The target is a head decoration protein from Pseudodesulfovibrio, or possibly one domain of it: MTRKYSSYTSLEQVRFVGDHPVLMKPLTLLSSGTVREVKAGTVLGKVTASDKHTEWDVSASDGSQNADLILAETVNVPASGDEKSVAYRHGEFLEIGLTFDPDANAAQILAAKDVLEAKGVYIK

The starting binder is a nanobody: EVKLVESGGGLVQPGGSLRLSCAASGSNFSRYTMGWYRQTPGKQRDLVADITSDGSTNYGDSVKGRFTISRDNTKNTVYLQMNSLKPEDTAVYYCYGHRTYGRPYWGQGTQVTVSS

Folding the sequences together gives this model.
Amino acid sequence: MTRKYSSYTSLEQVRFVGDHPVLMKPLTLLSSGTVREVKAGTVLGKVTASDKHTEWDVSASDGSQNADLILAETVNVPASGDEKSVAYRHGEFLEIGLTFDPDANAAQILAAKDVLEAKGVYIK
Amino acid sequence: EVKLVESGGGLVQPGGSLRLSCAASGSNFSRYTMGWYRQTPGKQRDLVADITSDGSTNYGDSVKGRFTISRDNTKNTVYLQMNSLKPEDTAVYYCYGHRTYGRPYWGQGTQVTVSS
């Protein structure tokens, strides 16, 4: 029971959702051959061929290099079979509470924010 | 993005040894946790071994003491030395690379067959 909650999470410490009302959409996170955790507040890109989502990846060429949504809840993605979840498609969000690709440089992060803001996902 | 190519698989007798290599390209290899999974038909991939960017290693229980993972960041290569091979080690061995973010990257696999 408390093992799922035995460690402090950044979502519980950092509130990234601002005062503007949010709109959410369901999505599918791609499995990748191993179990992985994807935390709430992760910026997501969409893989064009499958129309499914994964973490925004500046080095990718499958479509996930383009920022699309912000993951609304922390999920564990199984090794196979993908995982359904929900993401914010509109709202105002605090940048400090978001997770971007750690290999992104400042220009790439700025460009991702511009793409998100053009879609109604505002970053303060 | 890491591109991974495995080599060194083959047929070997029980008790024998093989050394697998995985050449990585297209990204900064030194930041990635590199490793090996294996898969037999009808089963999920099982962790064999991994090695972090700072050199810490982790092994599956069935291979501890027999297999050794190592990396050479100057050659962008990870190695799996497999000793005392058993028939149950027969599998396709997949190299993988993962940073602490996002999906891991996988090679196409190399067959290891241990047969008398």
């Amino acid at each position: 029971m408390t093992r799922k909650y035995s460690s402090y999470t950044s979502l519980e410490q950092v509130r990234f959702v601002g005062d503007h009302p949010v709109l959410m959409k369901p999505l599918t996170l791609l499995s990748s051959g191993t179990v992985r955790e994807v935390k709430a507040g992760t910026v997501l890109g969409k893989v064009t061929a499958s129309d499914k989502h994964t973490e925004w990846d500046v080095s990718a060429s499958d479509g996930s290099q383009n920022a699309d949504l912000i993951l609304a809840e922390t999920v564990n993605v199984p090794a196979s079979g993908d995982e359904k979840s929900v993401a914010y498609r509109h709202g105002e969000f605090l940048e400090i509470g978001l997770t971007f690709d750690p290999d992104a440089n400042a220009a790439q992060i700025l460009a991702a924010k511009d793409v998100l803001e053009a879609k109604g996902v505002y970053i303060k | 993005e890491v591109k991974l190519v495995e080599s060194g698989g083959g047929l070997v007798q029980p008790g024998g040894s093989l050394r697998l290599s995985c050449a990585a390209s297209g990204s900064n290899f030194s930041r990635y946790t590199m490793g090996w999974y294996r898969q037999t038909p009808g089963k999920q991939r099982d962790l064999v071994a991994d090695i972090t960017s700072d050199g810490s290693t982790n092994y599956g229980d069935s291979v501890k003491g027999r297999f050794t993972i190592s990396r050479d960041n100057t050659k962008n290569t990870v190695y799996l030395q497999m000793n005392s091979l058993k028939p149950e080690d027969t599998a396709v061995y997949y190299c993988y690379g993962h940073r602490t973010y996002g999906r891991p990257y996988w090679g196409q696999g190399t067959q290891v067959t241990v047969s008398s």

The site is mostly loops and strands. It includes the target's Ser32 to Thr34, an acidic stretch from Thr54 to Ser64, and Thr99 to Asp103, along with Gln108 on a helix. Residues are numbered sequentially along each chain, not by an antibody scheme.

All structures here are modelled, and all binding effects are predicted from them rather than measured. Each candidate is built on and compared with the template, the best design so far.

## Candidate 1: His98Lys and Pro104Ala

Both swaps are in the binder's CDR3 loop, where His98 has no lasting contact and Pro104 rests against target Ser32. Together they are expected to help, and this becomes the template. Lys98 also finds no steady partner, while Ala104 makes a backbone hydrogen bond to Ser32. Alanine has the backbone NH that proline lacks, which may matter, but neither swap is tested alone.

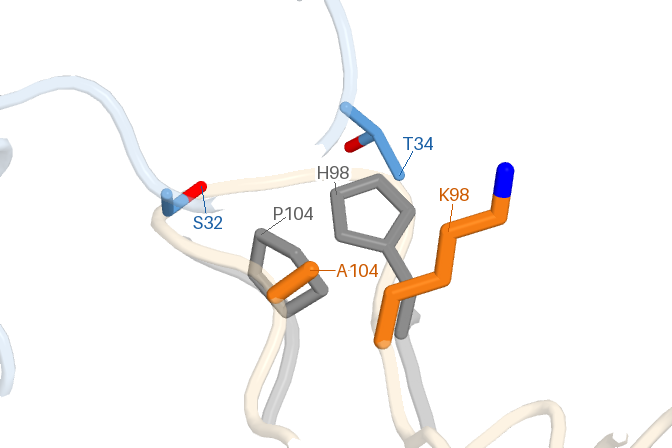
Pro104Ala and His98Lys, with old side chains in gray, new ones in orange, and target Ser32 and Thr34 in blue. Dashes in these pictures mark polar contacts in a single prediction; the discussion ignores those that don't recur across predictions.

## Candidate 2: Gly102Leu

Gly102 in CDR3 hydrogen-bonds through its backbone to target Glu55. Leucine here is expected to hurt badly. No reliable binding pose emerges, perhaps because the loop needs glycine's small size or backbone freedom.

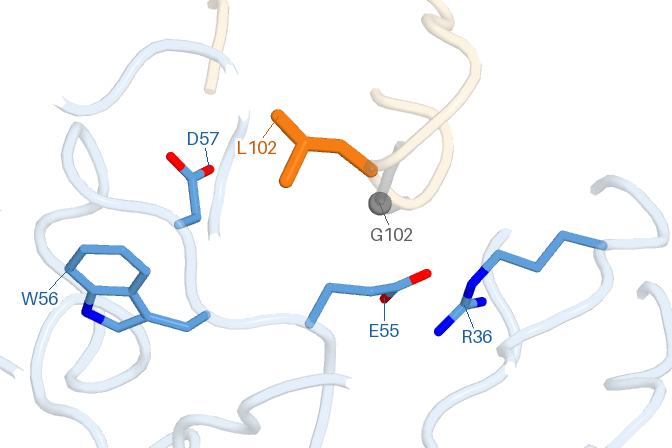
Gly102Leu beside target Arg36, Glu55, Trp56 and Asp57.

## Candidate 3: Gly102Glu

The same glycine, bonded to target Glu55, becomes a negatively charged glutamate. This is expected to hurt severely, and the binder's placement is uncertain. Repulsion from the acidic site could add to the cost of losing glycine.

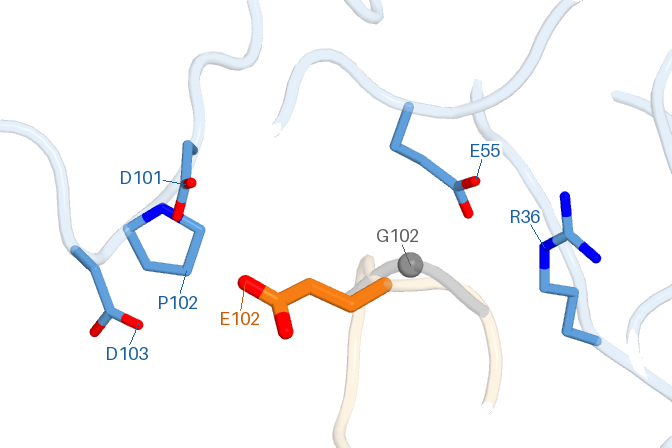
Gly102Glu with target Arg36, Glu55 and Asp101.

## Candidate 4: Gly102Gln

Glutamine puts a similar shape beside target Glu55, without the charge. The swap is expected to hurt greatly, again with no dependable pose. Charge alone therefore seems unlikely to explain the trouble at this position.

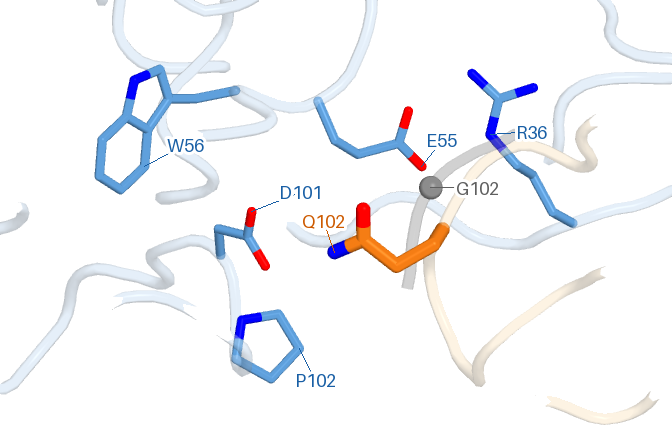
Gly102Gln near target Arg36, Glu55 and Trp56.

## Candidate 5: Asn28Tyr

In the binder's CDR1 loop, Asn28 only grazes target Asp103. Tyrosine is expected to help, and it joins the template.

The new ring lies against target Val58, Ser59 and Asp103, and the residue hydrogen-bonds to target Gln108. Its longer reach probably lets it bridge these parts of the site. Binder Tyr32 also gains a hydrogen bond to Ser59, although binder Glu1 and Tyr101 give up some hydrogen bonding.

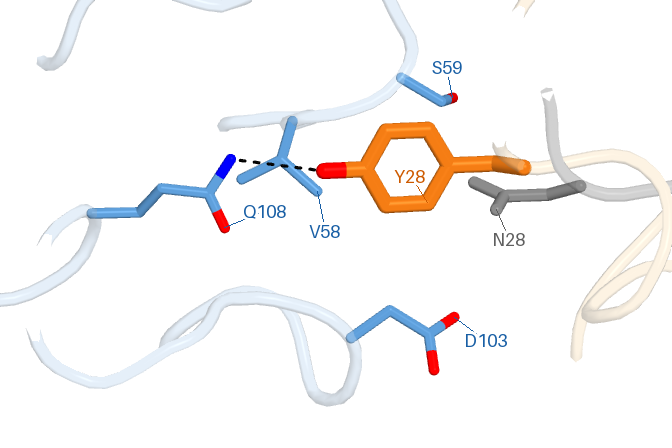
Asn28Tyr among target Val58, Ser59, Asp103 and Gln108.

## Candidate 6: Arg103Thr

Arg103 in CDR3 leans on target Ser32 and Thr54, hydrogen-bonds to Thr54 and Ser64, and forms a salt bridge with Asp62. Threonine in its place is expected to hurt badly. The complex cannot be modelled with confidence; a short, polar side chain may be unable to replace the packing of arginine's long stem.

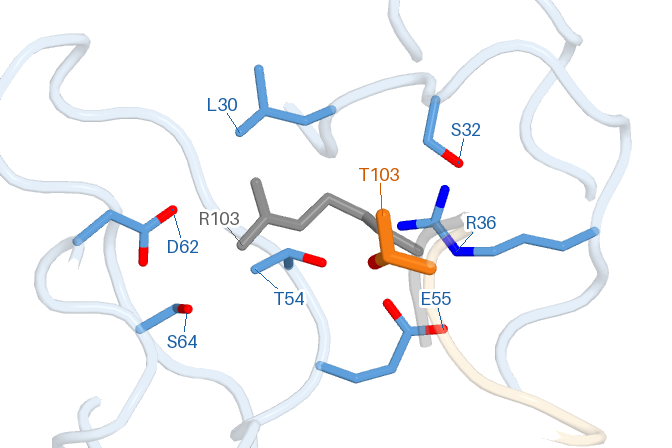
Arg103Thr laid onto the template's pose, with target Ser32, Thr54, Asp62 and Ser64.

## Candidate 7: Tyr101Lys and Arg103His

Tyr101 in CDR3 nestles against target Glu55, Trp56, Phe100, Asp101 and Pro102, and hydrogen-bonds to the Trp56 backbone. It becomes lysine, while binder Arg103, the partner of target Asp62, becomes histidine. The pair is expected to hurt severely. No trustworthy pose results, plausibly because both swaps remove well-connected side chains, though their shares cannot be separated.

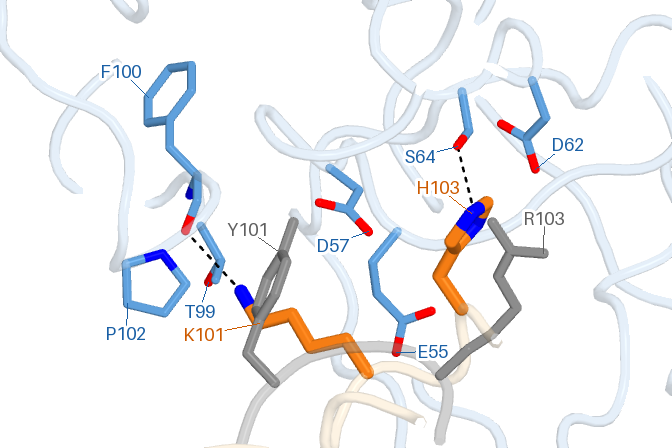
Tyr101Lys and Arg103His with target Glu55, Asp62, Phe100 and Pro102.

## Candidate 8: Gly102Asn

Asparagine, which can often adopt glycine-like backbone angles, replaces the CDR3 glycine bonded to target Glu55. It is expected to hurt a great deal. Yet Asn102 keeps that backbone bond, adds further contact with Glu55, and hydrogen-bonds to target Thr54 and Asp57. The contacts do not explain the result; strain in the loop is one possibility.

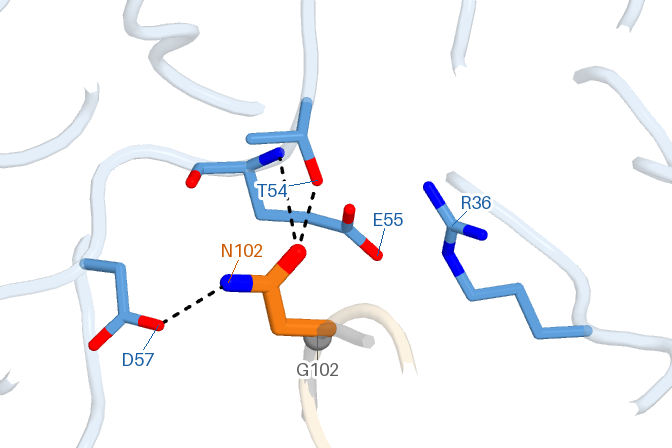
Gly102Asn beside target Arg36, Thr54, Glu55 and Asp57.

## Candidate 9: Tyr28Asn and Tyr101Gly

This candidate swaps out binder Tyr28, which spans target Val58, Ser59, Asp103 and Gln108, and binder Tyr101, seated by target Trp56 and Pro102. The combination is expected to hurt heavily. Asn28 just brushes target Asp103, and Gly101 only skims target Arg36, Glu37 and Glu55. Binder Gly102 also loses its bond to Glu55, suggesting that the interface shifts without the rings.

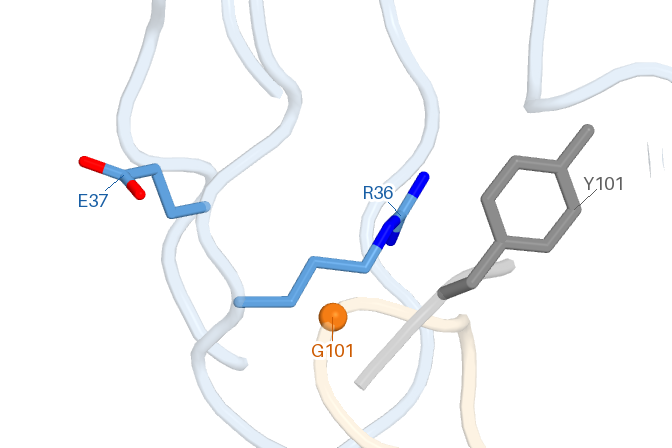
Tyr101Gly near target Arg36 and Glu37, with the old binder laid onto the new pose.

## Candidate 10: Arg31Lys and Gly102Ser

Arg31 in CDR1 presses against target Asp103 and forms a salt bridge with it, while binder Gly102 bonds to target Glu55. Lysine and serine, respectively, are expected to hurt badly. Lys31 keeps the packing but not the bridge, Ser102 hardly meets the target, and binder Tyr101 loses its bond to target Trp56. Earlier candidates make the glycine swap the likelier cause, though it is not isolated here.

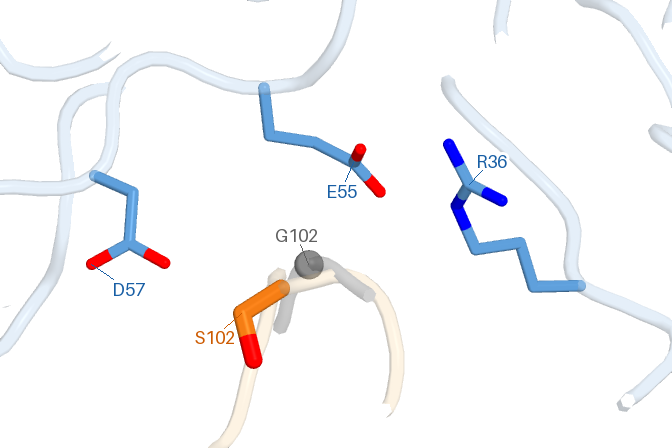
Gly102Ser with target Arg36, Glu55 and Asp57.

## Candidate 11: Arg31Lys and Arg103Ile

Lysine again replaces binder Arg31 opposite target Asp103. Isoleucine replaces binder Arg103, which touches target Ser32, Thr54, Asp62 and Ser64. The swaps are expected to make little difference, so the template stays.

This time Lys31 keeps the salt bridge. Ile103 loses arginine's polar bonds but still lies against target Ser32 and Thr54. Set beside the threonine result, this suggests that nonpolar packing matters more than charge at binder position 103.

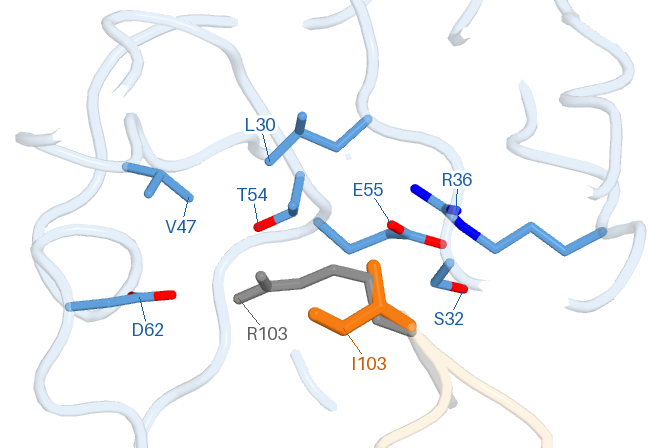
Arg103Ile among target Leu30, Ser32, Val47, Thr54 and Asp62.

## Candidate 12: Arg99Tyr and Ala104Asn

In CDR3, Arg99 forms salt bridges with target Asp57, Asp101 and Asp103, and the Ala104 backbone bonds to target Ser32. Swapping both is expected to hurt severely, and no convincing pose is found. Taking the positive charge out of an aspartate cluster is a likely cause, but Asn104 may contribute.

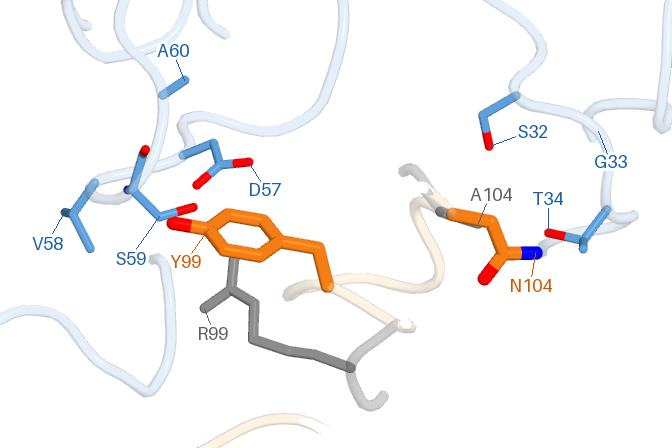
Arg99Tyr and Ala104Asn laid onto the template's pose, with target Ser32, Thr34, Asp57 and Ser59.

## Candidate 13: Tyr28Ile and Tyr101Arg

Isoleucine replaces the CDR1 tyrosine that reaches target Gln108, and arginine replaces the CDR3 tyrosine bonded to target Trp56. These changes are expected to hurt greatly. Ile28 holds no stable contact, and Arg101 rests only on target Thr99. Even at an acidic site, added positive charge apparently cannot make up for the lost rings.

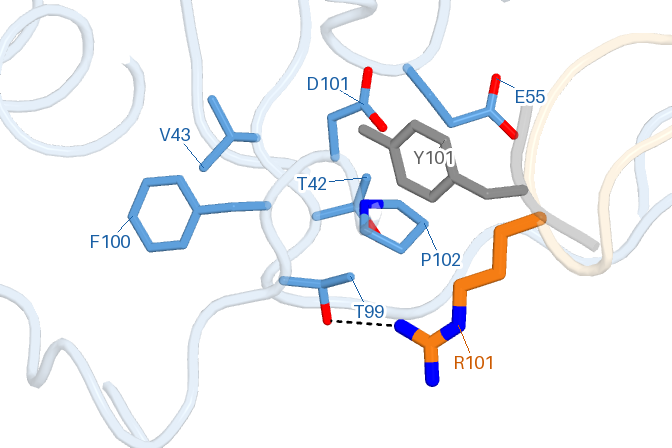
Tyr101Arg near target Glu55, Thr99, Phe100 and Asp101.

## Candidate 14: Tyr101Met and Gly102Leu

These CDR3 neighbors both touch target Glu55, and the tyrosine also meets target Trp56 and Phe100 to Pro102. Methionine and leucine are expected to hurt badly. Leu102 sits against Glu55, but Met101 reaches only target Thr99. The leucine was already very costly alone, so methionine's share is unclear.

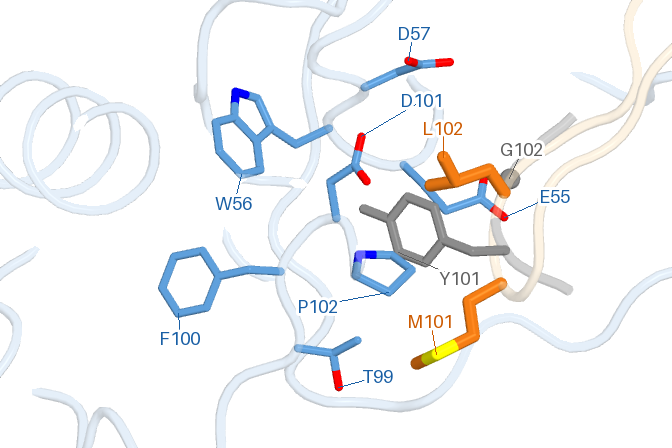
Tyr101Met and Gly102Leu with target Glu55, Trp56, Thr99 and Pro102.

## Candidate 15: Tyr32Leu

Tyr32 in CDR1 hydrogen-bonds to target Ser59. A leucine there is expected to hurt. It has no hydroxyl and makes no lasting contact, and binder Tyr28 loses its hold on target Val58 and Gln108. Tyr32 may therefore help position Tyr28 as well as making its own bond.

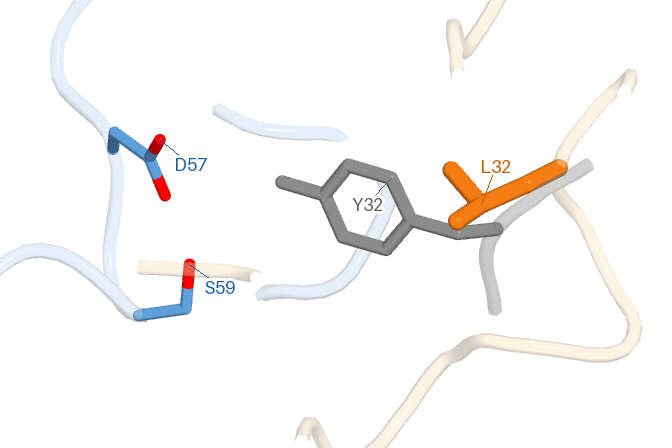
Tyr32Leu beside target Asp57 and Ser59.

## Candidate 16: Tyr28Asn and Met34Ile

Binder Tyr28, which touches target Val58, Ser59, Asp103 and Gln108, returns to asparagine. Met34, a CDR1 residue with no regular target partner, becomes isoleucine. Binding is expected to stay about the same, and the template is kept.

Asn28 now packs against and hydrogen-bonds to target Asp103, while Ile34 makes no steady contact. Since tyrosine beat asparagine earlier, Ile34 may compensate indirectly, perhaps by adjusting the loop.

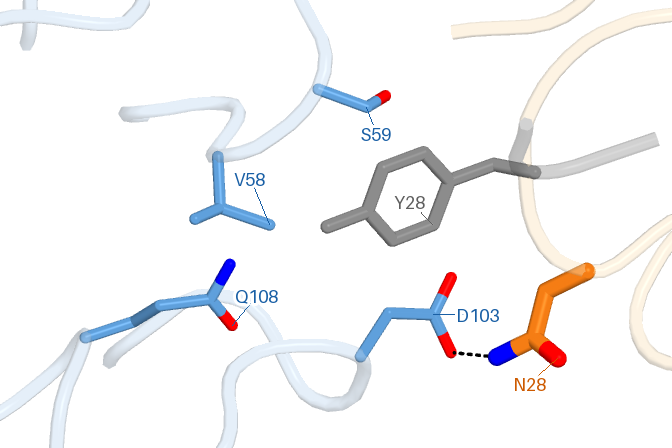
Tyr28Asn among target Val58, Ser59, Asp103 and Gln108.

## Candidate 17: Tyr101His

Histidine puts a smaller ring where binder Tyr101 meets target Glu55, Trp56 and Phe100 to Pro102. The swap is expected to hurt. His101 keeps the bond to the Trp56 backbone and still touches Glu55, Asp101 and Pro102, but no longer packs against Trp56 or Phe100. Reaching those aromatic residues is probably part of tyrosine's advantage.

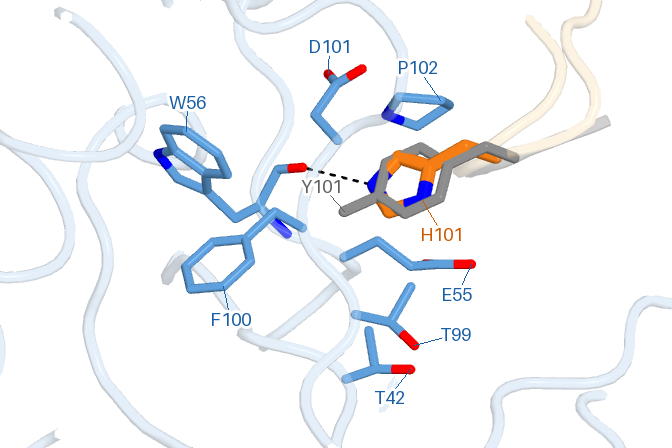
Tyr101His with target Glu55, Trp56, Phe100 and Pro102.

## Candidate 18: Tyr28Gln and Tyr101His

The same histidine swap now comes with glutamine in place of binder Tyr28, the link between target Val58, Ser59, Asp103 and Gln108. Together they are expected to hurt. Gln28 retains only Asp103, and His101 again lacks the packing against target Trp56 and Phe100. Histidine alone gave a similar outcome, so any added cost from glutamine is uncertain.

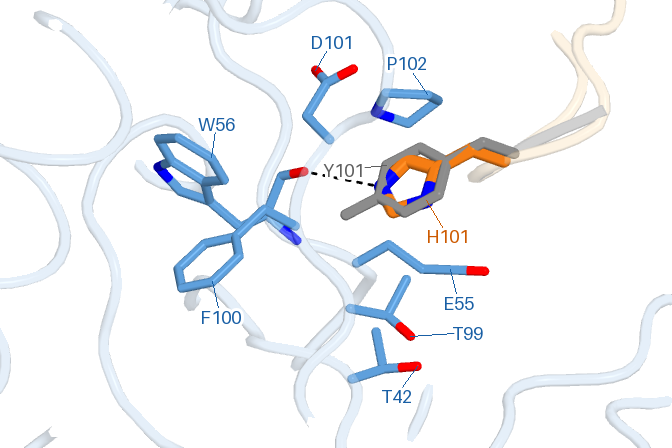
Tyr101His in this double swap, near target Trp56, Phe100, Asp101 and Pro102.

## What this target wants

The best design is candidate 5, which carries Asn28Tyr, His98Lys and Pro104Ala: EVKLVESGGGLVQPGGSLRLSCAASGSYFSRYTMGWYRQTPGKQRDLVADITSDGSTNYGDSVKGRFTISRDNTKNTVYLQMNSLKPEDTAVYYCYGKRTYGRAYWGQGTQVTVSS

It is predicted to bind far better than the starting nanobody, and its interface is modelled with confidence.

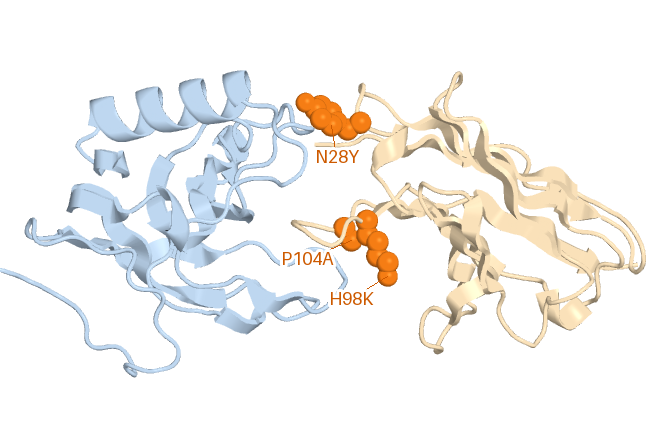
The final complex, with the target in pale blue, the binder in pale orange, and side chains that differ from the start as orange spheres.

The predictions favor a binder anchored by CDR3. They prefer tyrosine at 101, packed against target Trp56 and Phe100, and glycine at 102, with its backbone bonded to target Glu55. Arginine at 99 suits the target's aspartate cluster, though it was only replaced as part of a pair. Position 103 seems to need enough nonpolar surface to cover target Ser32 and Thr54, which arginine or isoleucine can supply. Lys98 and Ala104 are favored together.

In CDR1, the predictions favor tyrosines at 28 and 32, both reaching target Ser59, although Asn28 does about as well when paired with Ile34. Position 31 faces target Asp103, and either arginine or lysine can form that salt bridge.

The predictions argue against adding a side chain at binder position 102, shrinking or removing the ring at 101, or using threonine at 103 or leucine at 32. As Asn102 shows, extra modelled hydrogen bonds are not enough reason to accept a swap.